An arginine on one of the target's helices marked the charged end of the site, which ran along a largely nonpolar helical face to a pair of loops. The target was an SRPBCC family protein, and the binder a 72-residue helical minibinder. All structures and effects described here came from a predictive model rather than from measurement, and real binding may differ.

Target sequence: MVEARSDVILPVSPEAAFAAVSDLDHADWLPAVRGVRHIGGPSGGVGARYEVEAGFVGRHLRGVLVCRELSPPRRLVMVLEEGLDLTITVDVAAAGGGCSVEIAARYSVGSGPLAGAVERASQGAARRETARACEQLAGRFGRKVNQQRPA

Starting binder: GIEENKKQHKELVKKLPTVKDPQLRMYYEMMLALMAEAVRMMEETDDPDLKAELAADHAAQAEVSDLTLANA

Predicted structure:
């Protein structure tokens, strides 16, 4: 089991940032995602289920992300139900006049020393993938930054 | 570095059709994808910090590639 995380400062409120990250029907900030579709459970709530097709750490993933935790505006936890053992955590906190967002991916590809070695060899890609998600979030709000510019 | 990664990538591709264990096949497929991406990014970037990260990735991938070939 390994973890990769990245963070970014955004010039928007924690509520605005959290609304964007938790709206998975419009998840254009997720790199390598080819499709996300709500298929069951309460939309925008714990137990919401999303069919997803995406790349992660050299894997083509086809499965169901389930919302495990939703604590607006602070925390979102999604788990992949099958395929890869993957938990995605997004934490949002107030920071200065905007917010900080941290995206973490925690995953396993199996048990034993070979699986551990493969996980360690993939960790650089995982870090870059979380960093790219943070960058795409910033780009989304960078185009809207002028709307929130302090006086 | 990059030439060793390319050589090991070719060896993994050559061996993949004979790998029957589904978990070992998944590791082969992961390593093939990660190695190809590391080579592509190394060739496309001028950023020395990213080059250093990719060189470290390549070294870790080469060690794992040897282990996956030995277990096939």
């Amino acid at each position: 089991m390994v973890e990769a995380r990245s963070d970014v400062i955004l010039p928007v409120s924690p509520e605005a940032a959290f609304a964007a990250v938790s709206d998975l029907d419009h998840a254009d900030w997720l790199p390598a995602v080819r499709g996300v579709r709500h298929i069951g459970g309460p939309s925008g709530g714990v137990g919401a289920r999303y069919e997803v097709e995406a790349g992660f750490v050299g894997r083509h993933l086809r499965g169901v992300l389930v919302c495990r935790e939703l604590s607006p505006p602070r925390r979102l936890v999604m788990v992949l139900e099958e395929g890869l053992d993957l938990t995605i955590t997004v934490d949002v906190a107030a920071a200065g006049g905007g917010c900080s967002v941290e995206i973490a991916a925690r995953y396993s590809v199996g048990s034993g020393p070979l699986a551990g070695a493969v996980e360690r060899a993939s960790q650089g890609a995982a870090r870059r993938e979380t960093a790219r998600a943070c960058e795409q979030l910033a780009g989304r709000f960078g185009r809207k930054v002028n709307q929130q510019r302090p006086a | 570095g990059i030439e060793e990664n390319k050589k090991q990538h070719k060896e993994l591709v050559k061996k993949l059709p004979t790998v029957k264990d589904p978990q070992l096949r998944m590791y082969y497929e992961m390593m093939l994808a990660l190695m190809a991406e590391a080579v592509r990014m190394m060739e496309e970037t001028d950023d020395p910090d990213l080059k250093a990260e990719l060189a470290a990735d390549h070294a870790a991938q080469a060690e794992v590639s040897d282990l996956t070939l030995a277990n096939a």

That arginine, target Arg128, formed salt bridges with Glu53 and Asp57 on binder helix 3, whose Ala60 and Val64 lay against target Ala121. Binder helix 2 supplied Met26, Tyr27, Met30, Met31, Ala33 and Leu34, which together covered target Val57 to Arg59, Val109 and the helical face from Leu114 to Ser122. Each mutant was made from the running best, initially this design, and every edit was to the binder.

Met30→Phe/Leu54→Ser was predicted to weaken binding greatly. Met30 had nestled among target Val57, Arg59, Val109 and Val118, whereas Leu54 only grazed target Arg128. The mutant could not be placed with confidence. A rigid ring may have fitted poorly where flexible methionine lay, although the edits were not separated.

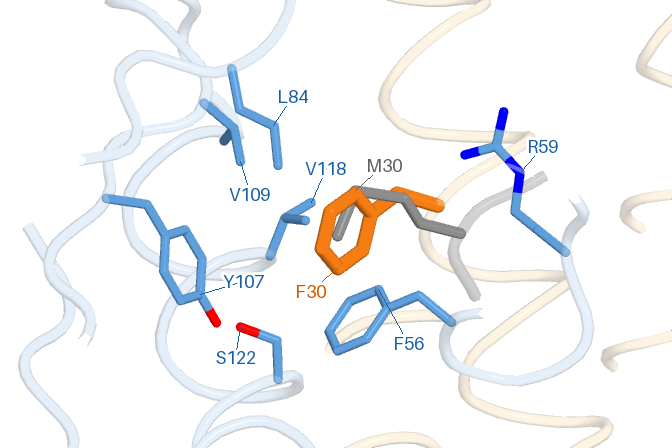
Met30→Phe near target Arg59, Val109 and Val118, with the old side chain gray, the new one orange and target residues blue. These views use one predicted model apiece and draw its polar contacts as dashes; only those that persist from model to model count as bonds in the text.

Against the running best, Gln23→Gly/Leu67→Asn lost heavily on predicted affinity. Gln23 in helix 2 had brushed target Val109 and Gly110, and Leu67 in helix 3 had brushed target Leu114 and Ala117. No reliable complex emerged. Such light contacts did not explain the loss, though glycine may have destabilized its helix.

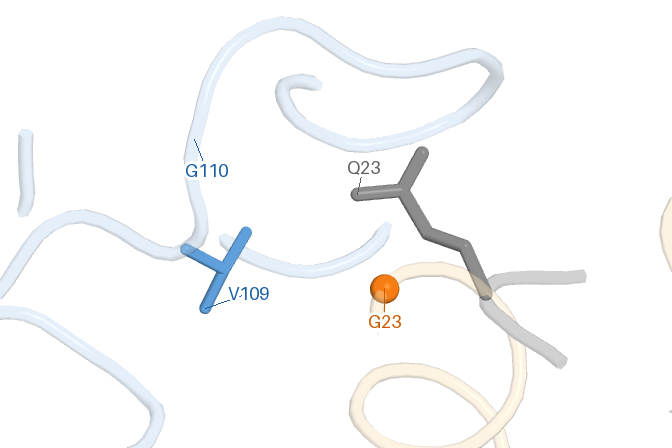
Gln23→Gly beside target Val109 and Gly110.

Met30→Glu/Ala33→Leu/Leu54→Phe was expected to impair binding severely. The edits put a charge into Met30's largely nonpolar niche, enlarged the alanine lying against target Gly58, and added a ring near target Arg128. Charge burial or crowding could have been responsible, but the mutant's placement was too uncertain to tell.

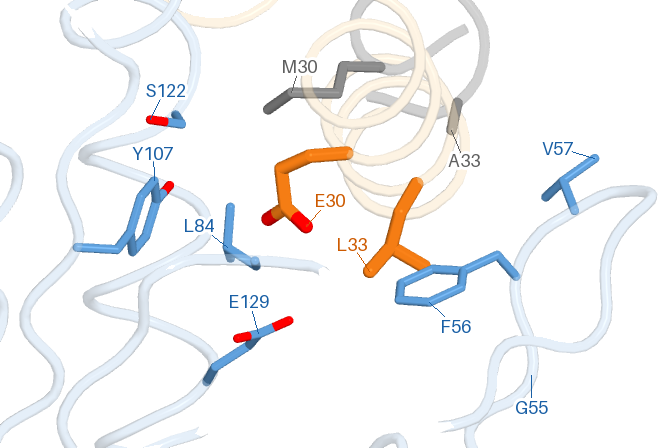
Met30→Glu/Ala33→Leu with target Phe56, Val57 and Ser122.

With Ala33→Pro/Leu54→Glu/Val64→Thr in place, the binder was predicted to bind far worse, and it found no dependable position on the target. Proline probably distorted helix 2 opposite target Gly58, while threonine brought a hydroxyl to a position that had met target Ala117, Val118 and Ala121. The part played by the new glutamate was unclear.

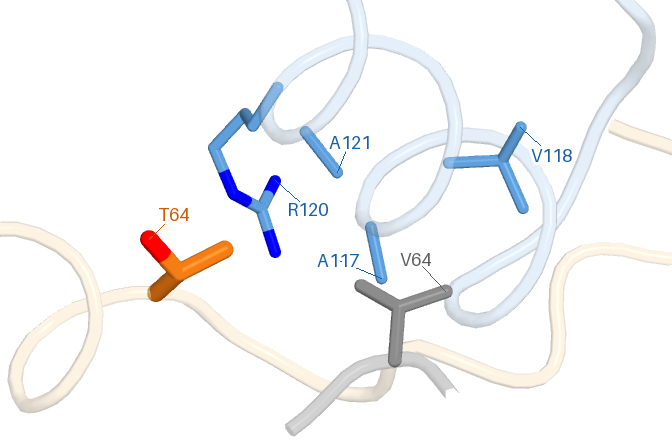
Val64→Thr, overlaid on the earlier design's pose, with target Ala117, Val118 and Ala121.

What Met26→Gln/Asp57→His did to modelled binding was weaken it sharply. Met26 had rested against target Arg59 and Val109, and Asp57 had paired with target Arg128. The new arrangement was unresolved, but a mostly neutral histidine would be a poor substitute in that salt bridge, and glutamine offers less nonpolar surface than methionine.

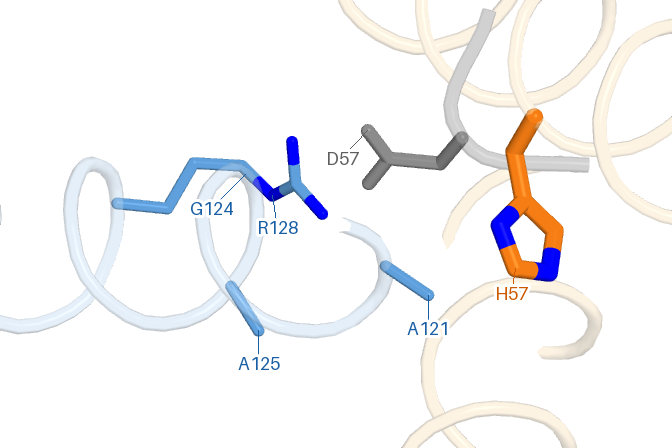
Asp57→His, overlaid on the earlier design's pose, with target Gly124, Ala125 and Arg128.

Against the running best, Leu24→Asn/Leu34→Ser/Ala60→Gln won on predicted affinity and was carried forward. Position 24 still only skimmed target Leu114, Gln60 kept the contact with target Ala121, and Ser34 gave up most of leucine's packing against target Val57, Gly58 and Ser122. Elsewhere, binder Met26 left target Val109, but binder Met31 reached target Val118, and binder Gln61 settled against target Ala121 and hydrogen-bonded to its backbone. Closer seating on the target helix may have produced the gain, which could not be assigned to one edit.

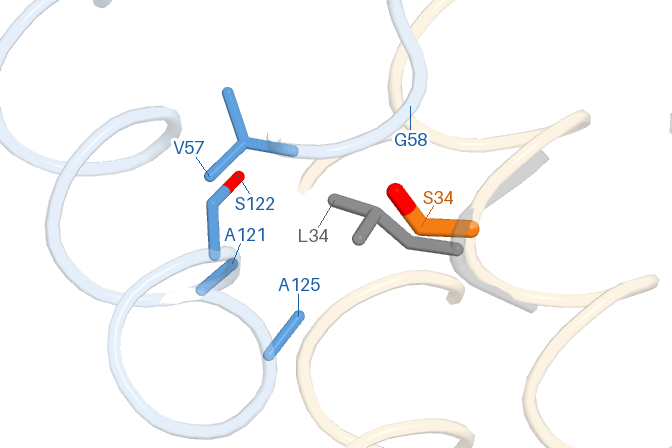
Leu34→Ser facing target Val57, Gly58 and Ser122.

Gln23→Glu/Leu67→Asn/Thr68→Ser made no clear difference to computed binding and was not kept. Glu23 gained a hydrogen bond to the backbone of target Gly112, while binder Tyr27 lost its bond to target Val109, possibly an even trade. Asn67 slipped away from target Leu114, and Ser68 remained at its fringe.

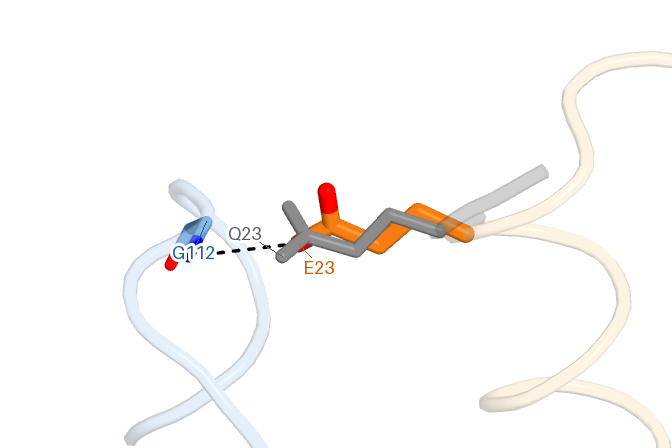
Gln23→Glu beside target Gly112.

With Glu53→Lys/Thr68→Arg in place, the binder was expected to bind far worse. Glu53 had by now bridged target Arg127 and Arg128, whereas Thr68 lay lightly against target Leu114. No trustworthy complex was obtained. Repulsion between lysine and the arginines was a likely cause, although Arg68 may have contributed.

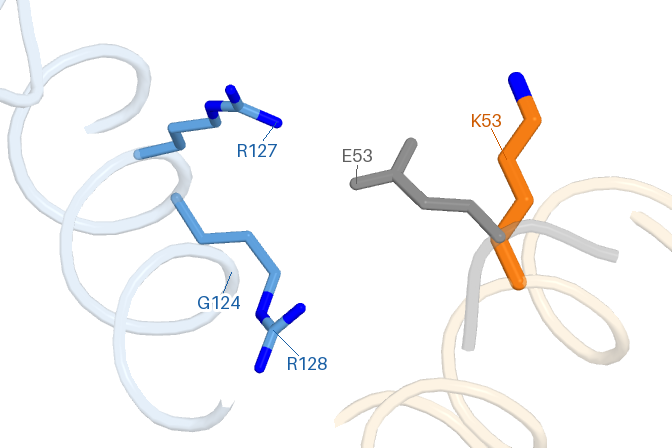
Glu53→Lys facing target Arg127 and Arg128.

The predicted effect of Gln23→Ile/Met30→Glu was to weaken binding. Ile23 lost a faint contact with target Gly112, and Glu30 exchanged methionine's close packing for glancing contacts with target Arg59, Val118 and Ser122. A carboxylate probably suited this valine-lined niche poorly. New contacts from binder Tyr27 to the target Gly112 backbone and from binder Glu37 to target Val57 did not compensate.

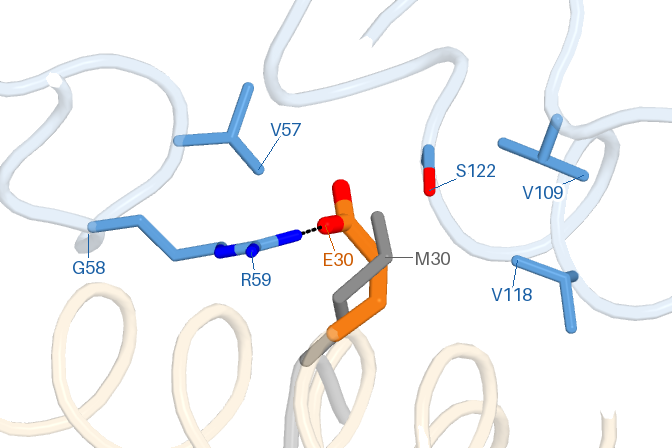
Met30→Glu among target Val57, Arg59, Val109 and Val118.

Against the running best, Met30→Phe/Gln60→Ala/Thr68→Ile lost on modelled affinity. Phe30 lay against target Val118 and Ser122 but missed Val57, Arg59 and Val109, and binder Ala33 came off target Gly58. Ala60 scarcely reached target Ala121, although Ile68 sat more firmly on target Leu114. The contacts suggested that position 30 depended on shape as well as hydrophobicity.

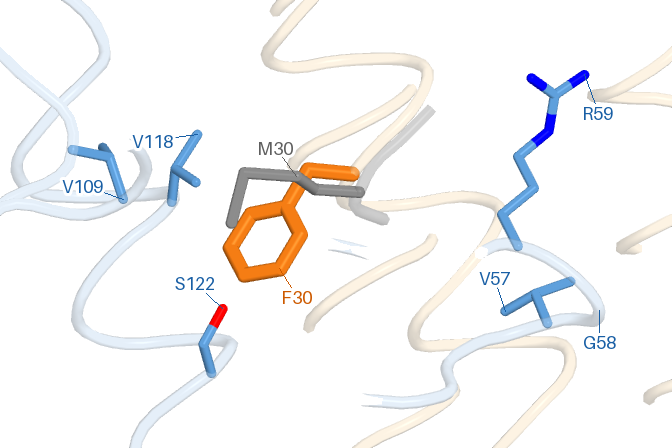
Met30→Phe with target Val57, Val109, Val118 and Ser122.

Met31→Trp/Asp57→Gln was predicted to impair binding greatly, leaving the binder's position in doubt. Met31 had fitted against target Val118 and Ala121, where an indole may have been too bulky, and neutral glutamine could not reproduce Asp57's salt bridge to target Arg128. Either edit could have accounted for the loss.

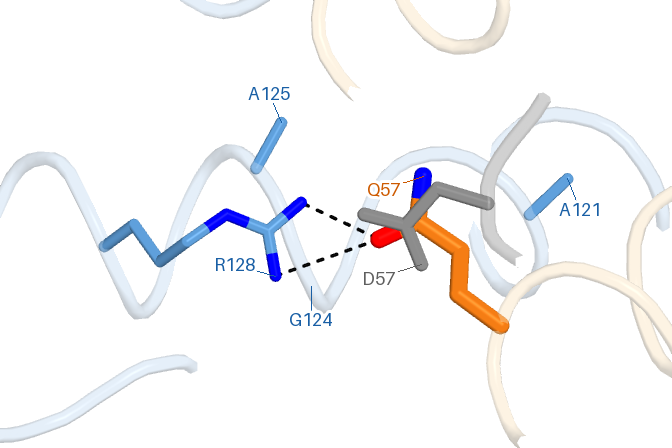
Asp57→Gln near target Ala125 and Arg128.

With Ser34→Leu/Ala38→Asn in place, the binder was predicted to bind better, and this mutant became the running best. The restored leucine again covered target Val57, Gly58 and Ser122, while Asn38 just reached target Arg128 from a position that had lacked a stable contact. Recovered nonpolar packing seemed the likelier cause, which would mean that the earlier gain had come despite Ser34.

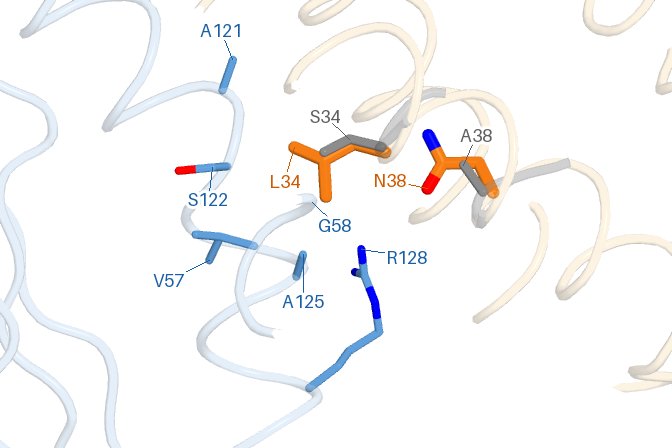
Ser34→Leu/Ala38→Asn with target Val57, Gly58, Ser122 and Arg128.

What Met26→Phe/Met30→Phe/Thr68→Ile did to computed binding was weaken it. Position 26 moved from target Arg59 to Leu84, Phe30 again settled only on target Val118 and Ser122, and Ile68 stayed peripheral. Binder Ala33 and Leu34 both lost target Gly58, and binder Arg40 approached the like-charged target Arg132. Every mutant carrying Phe30 had fared poorly, consistent with the ring displacing helix 2 from the loop, though it was never tested alone.

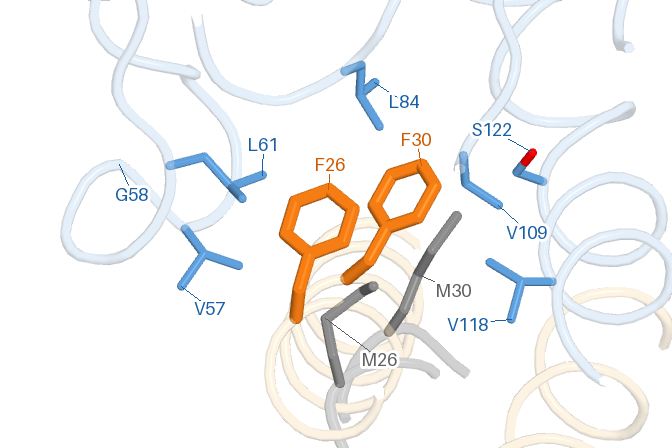
Met26→Phe/Met30→Phe with target Val57, Leu84, Val118 and Ser122.

Against the running best, Ala33→Ser/Leu54→Ile tied on predicted affinity and was not adopted. Ser33 stayed against target Gly58 and added a hydrogen bond to its backbone, while Ile54 lay along target Arg128 as leucine had. The new bond may only have repaid the cost of stripping water from the hydroxyl.

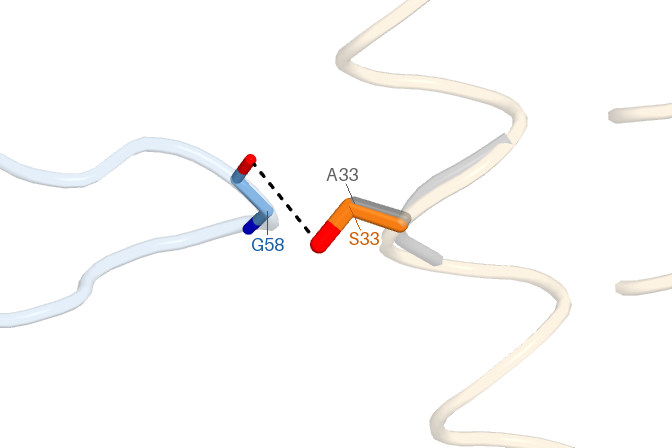
Ala33→Ser beside target Gly58.

Met31→Gln/Asn38→Arg was expected to impair binding severely. Gln31 kept only a trace of methionine's contact with target Val118 and none with Ala121, and binder Gln61 lost its hydrogen bond to that alanine's backbone. Arg38 placed a positive charge close to target Arg128. Lost packing and repulsion plausibly acted together.

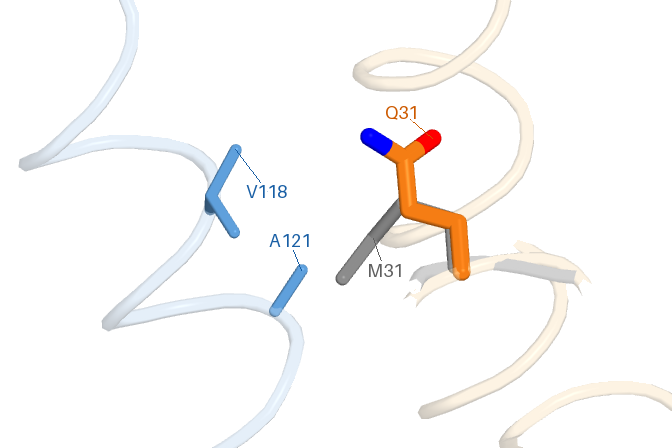
Met31→Gln opposite target Val118 and Ala121.

With Glu53→Leu/Thr68→Val in place, modelled binding was about the same, and the running best stood. Leu53 gave up the salt bridges to target Arg127 and Arg128, while binder Val68 and Leu67 closed onto target Leu114. Either that packing offset the loss, or the Glu53 bridges had contributed little.

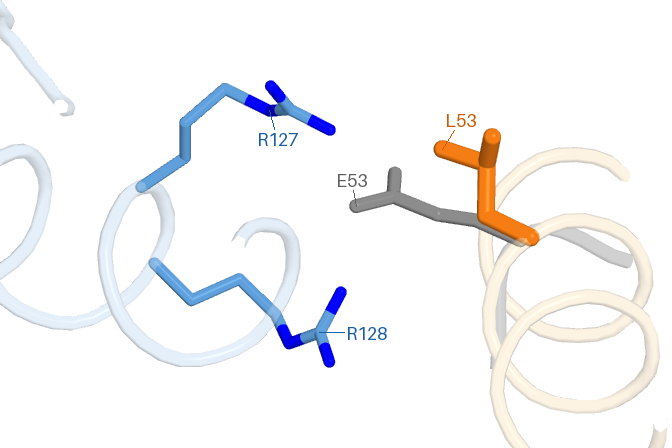
Glu53→Leu near target Arg127 and Arg128.

Glu37→Phe/Leu67→Asp left predicted binding much as it was and was not retained. Phe37 removed a negative charge from beside target Glu129 but only brushed target Gly58, and Asp67 remained as marginal to target Leu114 as leucine had been. Both positions appeared to lie on a tolerant rim.

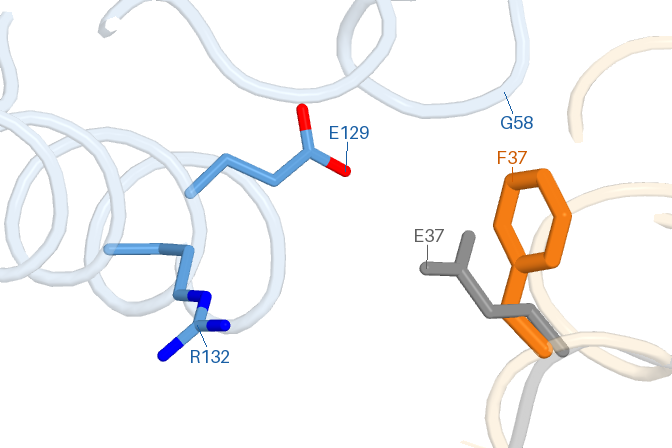
Glu37→Phe with target Gly58, Glu129 and Arg132.

Against the running best, Asn38→Ala/Pro48→Glu/Gln60→Phe tied on computed affinity and was set aside. Ala38 lost the slight contact with target Arg128, position 48 stayed clear of the interface, and Phe60 extended from target Ala121 onto Arg120 without evident benefit. The tolerance of Ala38 pointed again to Leu34 as the source of the gain from Ser34→Leu/Ala38→Asn.

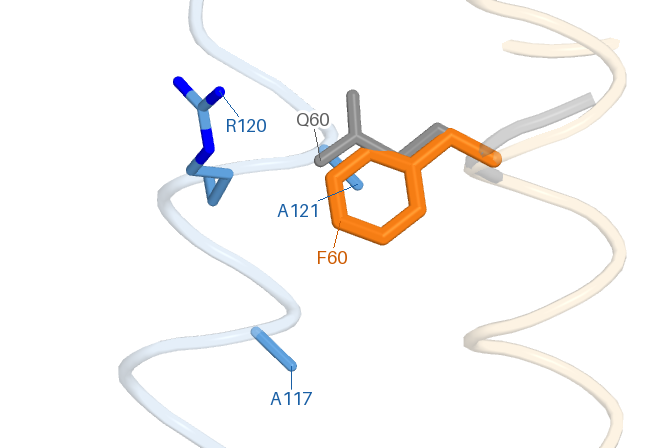
Gln60→Phe beside target Ala117, Arg120 and Ala121.

Ala33→His/Leu34→Trp/Asp57→Glu was predicted to impair binding greatly. His33 and Trp34 both met target Val57 but no longer Gly58, with the tryptophan extending to target Ala125. Binder Met30 lost target Arg59, while binder Met41 gained target Arg128. Because Glu57 preserved the salt bridge to that arginine, excess bulk beside the loop was the more plausible explanation.

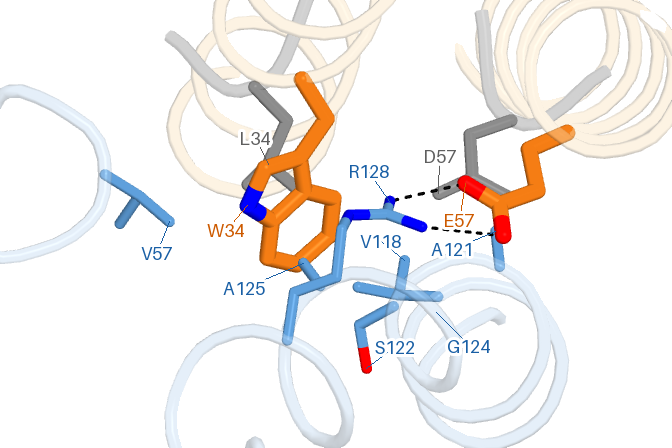
Leu34→Trp/Asp57→Glu with target Val57, Ser122, Ala125 and Arg128.

The best design overall was therefore the one reached with Ser34→Leu/Ala38→Asn. It differed from the start by Leu24→Asn/Ala38→Asn/Ala60→Gln, had a confidently modelled interface, and was predicted to bind far better than the starting binder.

Final binder: GIEENKKQHKELVKKLPTVKDPQNRMYYEMMLALMAENVRMMEETDDPDLKAELAADHAQQAEVSDLTLANA

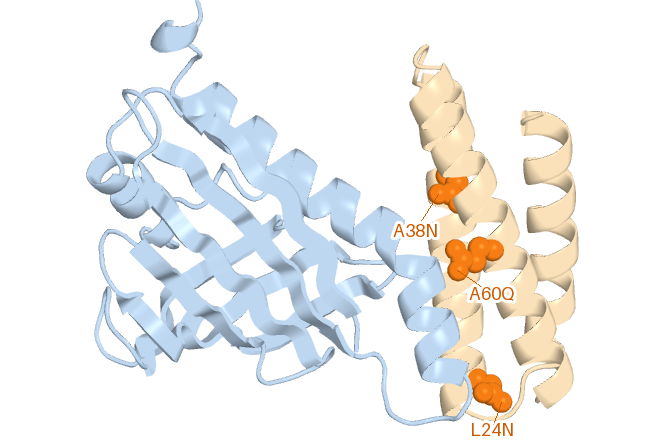
The final complex, with the target pale blue, the binder pale orange and side chains that differ from the start as orange spheres.

For this target, the predictions favored a closely fitted nonpolar face on binder helix 2. It comprised flexible Met30 among target Val57, Val109 and Val118, Met31 against target Val118 and Ala121, a small alanine or serine at position 33 opposite target Gly58, and Leu34 spanning that loop and target Ser122. Binder Tyr27 and Gln61, neither of which was edited, combined packing with hydrogen bonds to the backbone of target Val109 and Ala121, respectively. On helix 3, the favored designs kept a nonpolar Val64 against the target helix and an aspartate at position 57 paired with target Arg128. Position 60 accepted glutamine or phenylalanine, and Glu53 could be replaced by leucine, at least alongside added packing elsewhere.

The predictions disfavored aromatic bulk at binder positions 30, 31, 33 and 34, polar replacements for Met30 or Met31, loss of the acid at 57, positive charge near target Arg127 and Arg128, and glycine or proline in helix 2. Because every mutant combined edits, each of these preferences remained an inference.